The target is a bacterial 3-demethylubiquinone-9 3-O-methyltransferase, an enzyme of ubiquinone biosynthesis.

Target sequence: MRQRVFSWRGGRRERPIGPGRGRACLQPSRRDRLARRGGRGADPRRAGRRRESGGPVSDTLPRVEGLAEHAKYERLVEHSPDVWWAATGPFVGLHQLNTARVDYFRGVFGGFRGKRALDVGCGGGILAEALAREGAIVTGLDPSEKSLAVARRHAAEGGLRIDYRVGAAEQLATWDMQPPFDLVFAVDVLEHVDDLGRTLEGIAVTLRPGGGLGFLTHNRTPAAFLQLIWREEYVEHTMPEGFHEFRRFLSPKELRAALDAEGLAVQEMKGMVRADESGRRALADDLSVTYLGWARKR

The starting design was a helical minibinder of 77 residues: NIEEDDKIKKKLMKLAKKYKKNSDDDDDDDDDENEKIVKKIKFLLKKLPKKKQELVFDMLENYLGDDFEEEIKFLRQ

In silico complex, binder last:
């Protein structure tokens, strides 16, 4: 199935859920306190003065416009081999985001200890390592061989055992992974896949009945365009030009329908917003830019 | 110039949201307002560098949907 429920060309279509209407009203700071203690995976002693090349990442990011999605990541790693774990550069925001999203997923899944978890689109291993440090049995899947080389090396340096596999998310259903996973995570990946329907089908097959999917992606709204594309790529240049494609962003309504079509019932969605000027992230009712949530397999 | 582009960008996003809200309503009076909105969008778009115009076109197409095709042709002129 190509894109099972979202081909509304030339006809009526479901109205989008729309920009977020909530406001920041939850208690993210308590979870952020715990996340501060969980940052041992990025030990500064090993990464300390090892890279004085932070300038090229911050000053002259490579152009990625027009590349296949996985090739954008390959080019970033070629340009800056330490990009996934560096203290500066385009992926620093992912580390800040990771603290908040791990706190959220820990809450909704009751912790990770002893659970088999699949990280779809794991990149350099930022989420995968956090899960493993909290006792999950982790498999990571990513189409970028260069990102996975970074992920394997960093996990080994941190004493973590993670099963990293090269592959496209769309091929997940063909892998016959046994036993099935308790948890699957699809964070910062669904807007990058070529076939959302096949990806979600594969996720559903891979989860055990009653298993959980944790997801995080970007809404298709003017606010998300302004913050994640216009500002970051074309004004501040903290991300490469062409990194995000607005057409690939996913409204909550579209994502809920696509998940439901595969037997994955959305239990909750929350917005993820900046808590302050430090770049720290917090949960909110506003889904207009970045949002996360979880779904249960029936 | 960056400040001016940000100002134009914010106005464009406001107009796009208003266009979509009007289009989701079943009120025929909204069609006249939406025609005026599209003309305002065109005026503001011409003030941006060509590359930024293309980003806005892509956003408008994917936010406003299939019923915006004729308006996009007008905006590109």
């Amino acid at each position: 199935m190509r894109q099972r429920v979202f081909s509304w060309r030339g006809g009526r279509r479901e109205r989008p859920i729309g920009p977020g209407r909530g406001r920041a009203c939850l208690q993210p700071s308590r979870r952020d306190r715990l996340a501060r203690r969980g940052g041992r995976g990025a030990d500064p002693r090993r990464a300390g003065r090892r890279r004085e090349s932070g300038g090229p990442v911050s000053d002259t990011l490579p152009r990625v416009e027009g590349l296949a999605e996985h090739a954008k990541y390959e080019r970033l790693v070629e340009h800056s081999p330490d990009v996934w774990w560096a203290a500066t550069g385009p992926f620093v925001g992912l580390h800040q985001l990771n603290t908040a999203r791990v706190d959220y997923f820990r809450g909704v899944f009751g912790g990770f200890r002893g659970k088999r978890a699949l990280d779809v689109g794991c990149g350099g291993g930022i989420l995968a390592e956090a899960l493993a440090r909290e006792g999950a049995i982790v498999t990571g899947l990513d189409p970028s061989e260069k990102s996975l080389a970074v992920a394997r090396r960093h996990a080994a340096e941190g004493g973590l055992r993670i099963d990293y596999r090269v592959g496209a998310a769309e091929q997940l259903a063909t892998w016959d992974m046994q036993p099935p996973f308790d948890l699957v995570f699809a964070v910062d990946v669904l807007e990058h896949v070529d076939d959302l329907g096949r990806t979600l089908e594969g996720i559903a097959v891979t989860l055990r009945p009653g298993g959980g999917l944790g997801f995080l992606t970007h809404n298709r709204t003017p606010a998300a365009f302004l913050q994640l594309i216009w500002r970051e790529e074309y004004v501040e240049h903290t991300m490469p030009e062409g990194f995000h494609e607005f057409r690939r962003f996913l409204s909550p309504k579209e994502l809920r329908a696509a998940l439901d079509a595969e037997g994955l019932a959305v239990q909750e969605m929350k917005g993820m917003v900046r808590a302050d000027e430090s770049g720290r992230r917090a949960l909110a009712d506003d889904l207009s830019v970045t949002y996360l949530g979880w779904a249960r397999k029936r | 110039n960056i400040e001016e582009d940000d100002k134009i960008k914010k106005k464009l996003m406001k107009l796009a949201k208003k266009y979509k809200k009007n289009s989701d309503d079943d009120d025929d009076d909204d069609d006249d307002e939406n025609e005026k909105i599209v003309k305002k969008i065109k005026f503001l778009l011409k003030k941006l560098p060509k590359k930024k115009q293309e980003l806005v076109f892509d956003m408008l197409e994917n936010y406003l949907g299939d019923d915006f095709e004729e308006e996009i042709k007008f905006l590109r002129q």

The site on the target is largely helical and rich in nonpolar and aromatic side chains, including P222, F225, L226, W230, Y234 and F246. It also has charged residues, such as E65, R220, E241 and R247. The starting binder met this surface mainly through helices 1 and 3. All the structures here are computed models, and the effects on binding are estimates that have not been tested by experiment.

## Candidate 1: K9L

The binder's K9, in helix 1, lay against the target's L226 and W230, with its positive charge near that of the target's R231. For the K9L variant, predicted affinity rose sharply relative to the starting design.

Leucine kept both nonpolar contacts and added the target's F225. The binder also shifted, and its K51 lost a salt bridge to the target's E65. Removing a repulsive charge from a greasy patch probably explains the gain. K9L was carried forward.

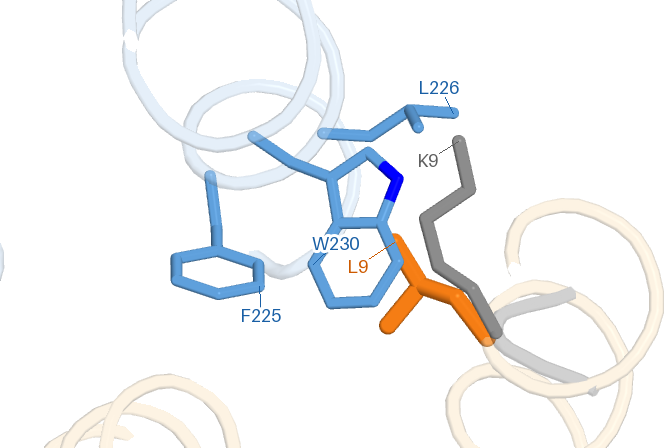
K9L, with the old side chain in gray, the new one in orange and the target's F225, L226 and W230 in blue. In every panel, a dashed line is a polar contact in that particular model; some don't hold up in repeat predictions, and the text doesn't count them.

## Candidate 2: M59V

In helix 3, the binder's M59 touched the target's P222, F225 and F246. The models suggested that the M59V variant may well bind more tightly than the best design so far.

Valine kept F225 and F246 but let go of P222. The binder settled differently, giving up a few contacts while its I2 and D5 reached the target's W230 and its K10 reached L226. A shorter side chain may have allowed a better seating of helix 1. M59V was kept alongside K9L.

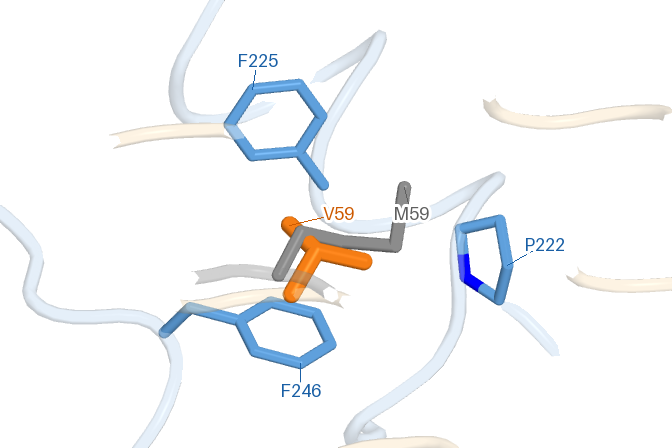
M59V beside the target's P222, F225 and F246.

## Candidate 3: E61Q

The binder's E61 also sat in helix 3, but had no lasting contact with the target. Taken on its own, E61Q appeared neutral for predicted binding.

Glutamine did not engage the target either, so the charge here probably mattered little. The substitution was not kept.

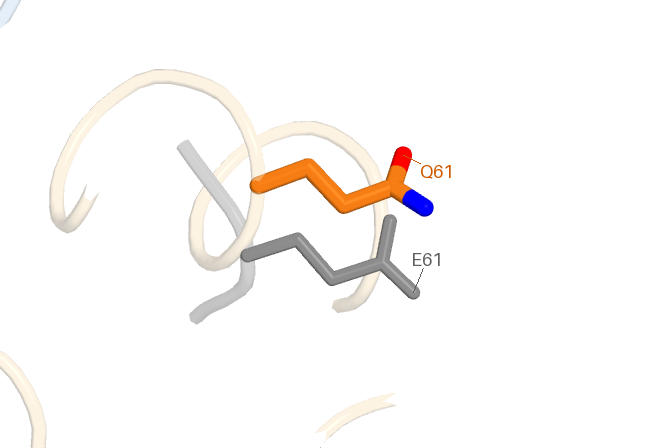
E61Q, with no target residue near enough to be shown.

## Candidate 4: V59M+Y63A

The binder's V59 rested on the target's F225 and F246, while Y63, a helical turn along, covered the target's T221, P222 and F246. Modelled in complex with the target, V59M+Y63A was seemingly a much weaker binder than the best design so far.

Methionine reached P222 again, alanine lost T221, and the binder's I2, K10 and M13 each lost a contact. Methionine had already fared worse than valine, and removing the tyrosine ring plausibly added to the cost, although Y63A was never tried alone. Both substitutions were dropped.

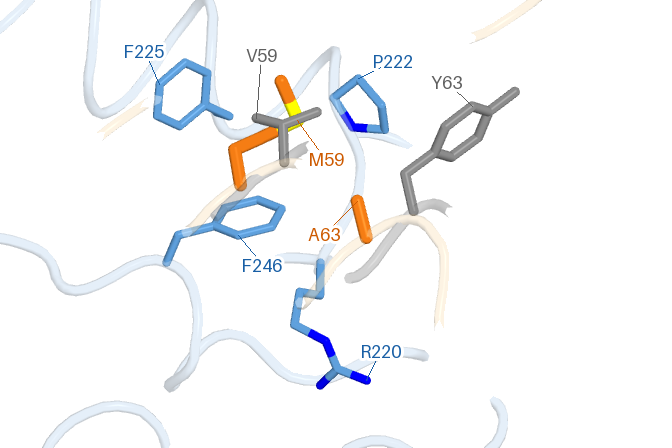
V59M+Y63A with the target's R220, P222, F225 and F246.

## Candidate 5: V59L

This candidate put leucine in place of the binder's V59, which contacted the target's F225 and F246. For the V59L variant, computed affinity fell steeply relative to the best design so far.

Like methionine, leucine touched P222 as well. The binder moved back toward its earlier contacts, with I2 and D5 leaving the target's W230. Since all three side chains tried here are hydrophobic, size and shape are the likely difference, with compact, beta-branched valine fitting best. V59 stayed.

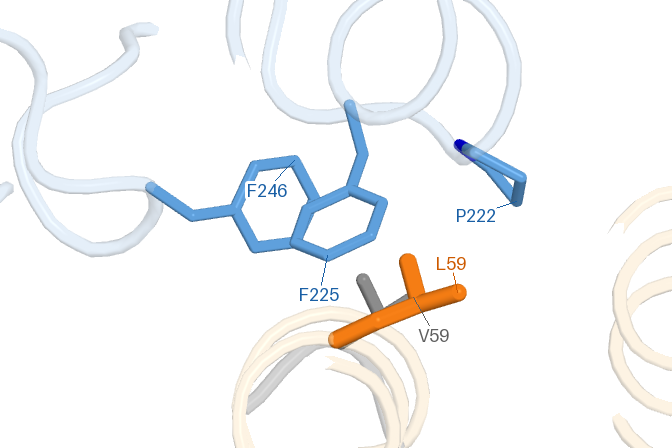
V59L next to the target's P222, F225 and F246.

## Candidate 6: L9V+K17Y

Both substitutions fell in the binder's helix 1, where L9 now leaned on the target's W230 and K17 on its P222. By prediction, the L9V+K17Y variant may well bind more tightly than the best design so far.

The binder shifted, with valine still on W230 and tyrosine only grazing P222. These contacts do not explain the improvement, and neither substitution can be credited separately. Both were carried forward with M59V.

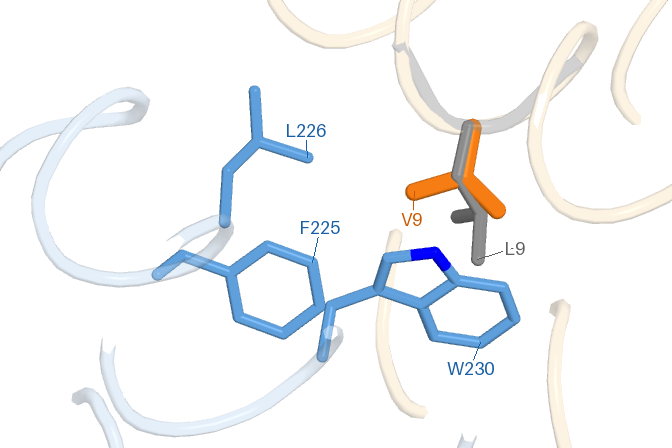
L9V with the target's F225, L226 and W230.

## Candidate 7: K73H

The binder's K73, in helix 4, had no consistent partner on the target. On its own, K73H appeared to make no real difference to modelled binding.

Although the binder's placement changed, histidine found no partner either, which suggests that this position lay outside the interface. K73 was retained.

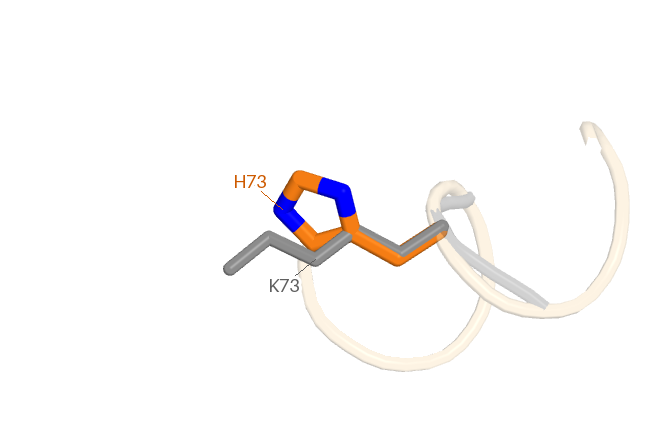
K73H, with no target residue within drawing range.

## Candidate 8: K20I+D58L

The binder's K20, in helix 1, made no stable contact with the target, and D58, in helix 3, only brushed the target's F246 and R247. In the modelled complex, K20I+D58L looked like a far weaker binder than the best design so far.

Isoleucine stayed unengaged, while leucine settled against R247. The binder's N62 still touched the target's R220 but lost its backbone hydrogen bond to it, and the binder's K10 and L55 came away from L226 and W230, respectively. Replacing an acid with a hydrophobic group beside an arginine may have disturbed the fit, though K20I could also have contributed. Neither was kept.

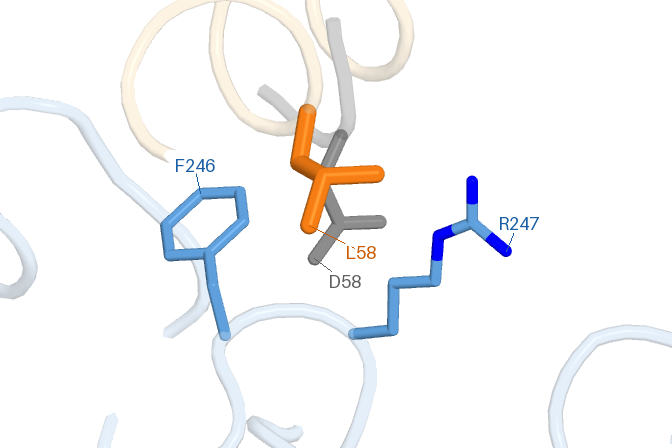
D58L beside the target's F246 and R247.

## Candidate 9: D24F+D26Q

The binder's D24 and D26 belonged to an acidic stretch spanning the end of helix 1 and the following loop, and neither held on to the target. For D24F+D26Q, expected affinity stayed about level with the best design so far.

Neither new side chain formed a lasting contact, so even an aromatic ring seemed to offer little here. The pair was set aside.

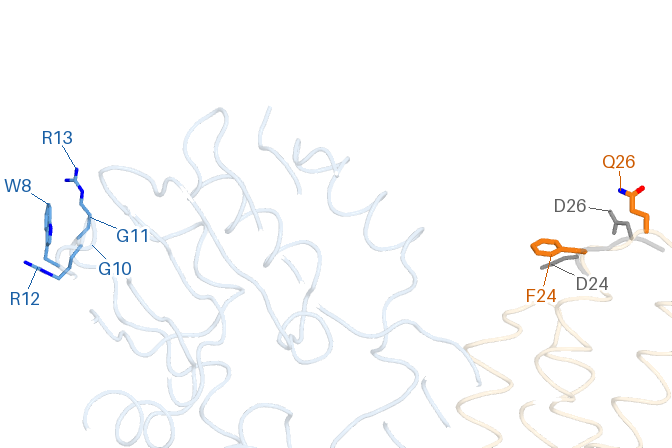
D24F+D26Q with the target's W8, G10, G11, R12 and R13.

## Candidate 10: E35Y+L55Y

The binder's E35, in helix 2, lacked a regular target contact, whereas L55, in helix 3, nestled among the target's F225, W230 and Y234. The models indicated that E35Y+L55Y may well bind less tightly than the best design so far.

Y35 found no partner, and Y55 kept F225 and Y234 but lost W230. The binder's I2 and D5 also left W230, and its K51 lost a salt bridge to the target's E241. Tyrosine may be too bulky or polar for position 55, although that substitution was not isolated. Both were discarded.

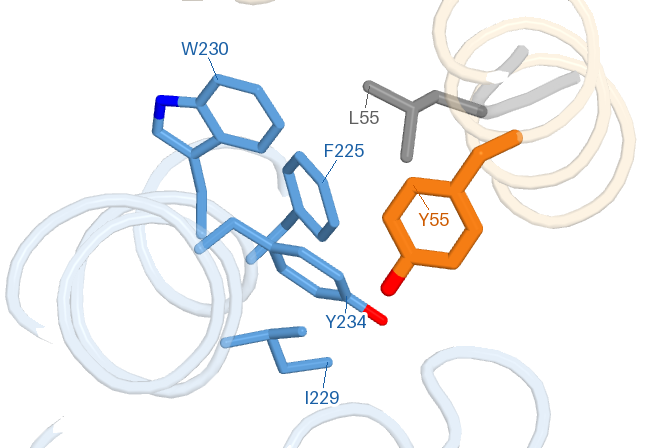
L55Y among the target's F225, I229, W230 and Y234.

## Candidate 11: S23I+D26G

Neither the binder's S23, late in helix 1, nor its loop residue D26 touched the target consistently. Taken together, S23I+D26G appeared neutral for computed binding.

The new residues were no more engaged. Isoleucine adds nonpolar bulk and glycine adds backbone freedom, but this region apparently had little influence on the interface. The pair was not adopted.

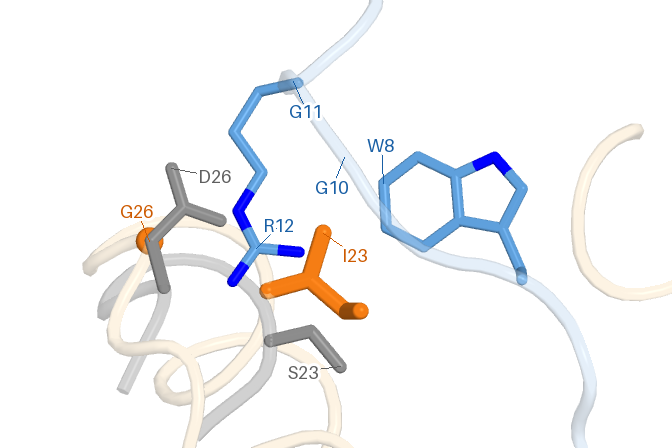
S23I+D26G with the target's W8, G10, G11 and R12.

## Candidate 12: D31Y

The binder's D31 lay in helix 2, without a persistent target contact. Modelled with the target, D31Y was seemingly no different as a binder from the best design so far.

Tyrosine gained no reliable contact, probably leaving its ring with nothing to contribute. D31 stayed.

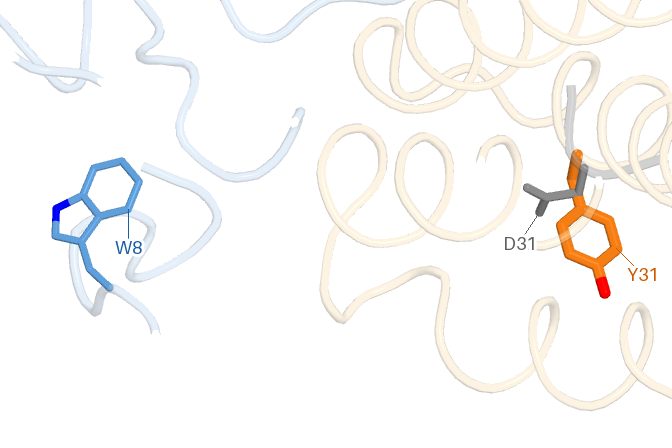
D31Y and the target's W8.

## Candidate 13: Q77K

Q77, the binder's C-terminal residue, had no settled interaction with the target. For Q77K, predicted affinity was roughly unchanged from the best design so far.

Lysine formed no stable salt bridge or other contact, which likely explains why the added charge did little. It was not carried forward.

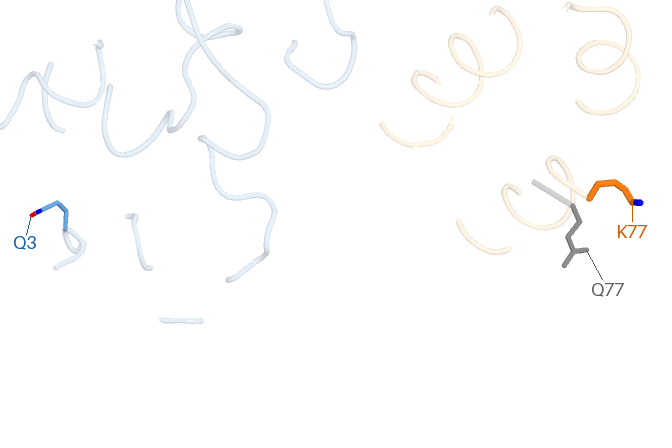
Q77K and the target's Q3.

## Candidate 14: F74Y

The binder's F74, in helix 4, made no sustained contact with the target. According to the models, F74Y may well bind about as tightly as the best design so far.

Tyrosine adds only a hydroxyl group, and that seemed to find no partner on the target. F74 was retained.

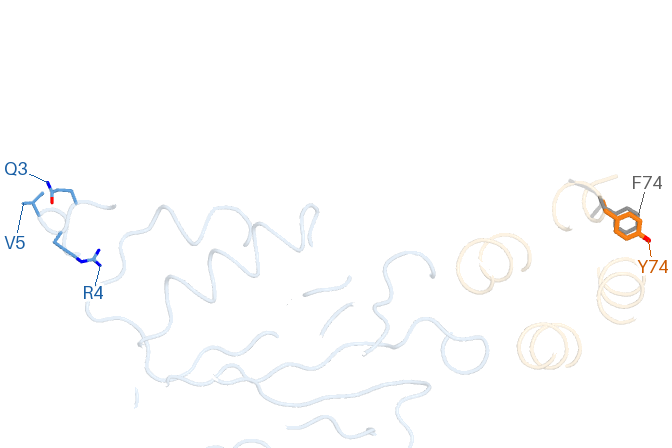
F74Y with the target's Q3, R4 and V5.

## What this target wants from a binder

The best design overall was candidate 6, which differed from the start by K9V+K17Y+M59V. It was predicted to bind far better than the starting design, and its interface was modelled with confidence.

Final sequence: NIEEDDKIVKKLMKLAYKYKKNSDDDDDDDDDENEKIVKKIKFLLKKLPKKKQELVFDVLENYLGDDFEEEIKFLRQ

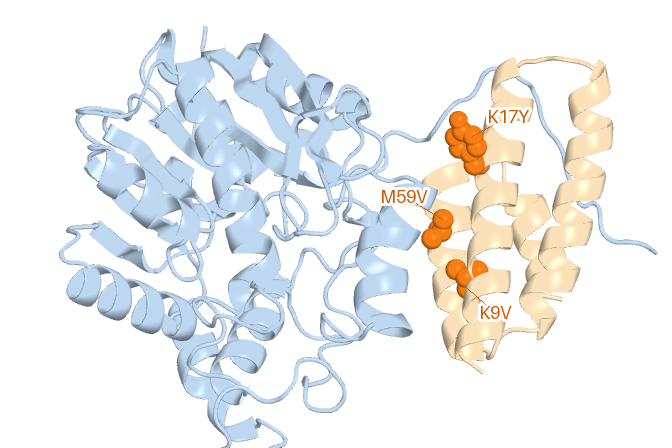
The final complex, with the target in pale blue, the binder in pale orange and the side chains changed by K9V+K17Y+M59V as orange spheres.

The predictions favor a binder that surrounds the target's W230 and covers the neighboring hydrophobic surface. In the binder's helix 1, I2, D5 and V9 lay against W230 and D6 hydrogen-bonded to it, while K10 met L226 and M13 covered P222, F225 and L226. In helix 3, K52 and L55 also touched W230, and L55, V59 and Y63 together spanned the target's Y234, F225, F246 and P222. Polar links came from the binder's K51, salt-bridged to E65 and E241, and from N62, with its backbone hydrogen bond to R220.

On the binder, the models favor an aliphatic residue over lysine at position 9, and compact valine over methionine or leucine at 59. Less certainly, because the evidence came from paired substitutions, they favor keeping leucine at 55, aspartate at 58 and a large aromatic at 63. They suggest avoiding positive charge near the target's R231 and extra bulk in the middle of helix 3's binding face. Candidates that changed only positions without a lasting target contact brought no predicted gain.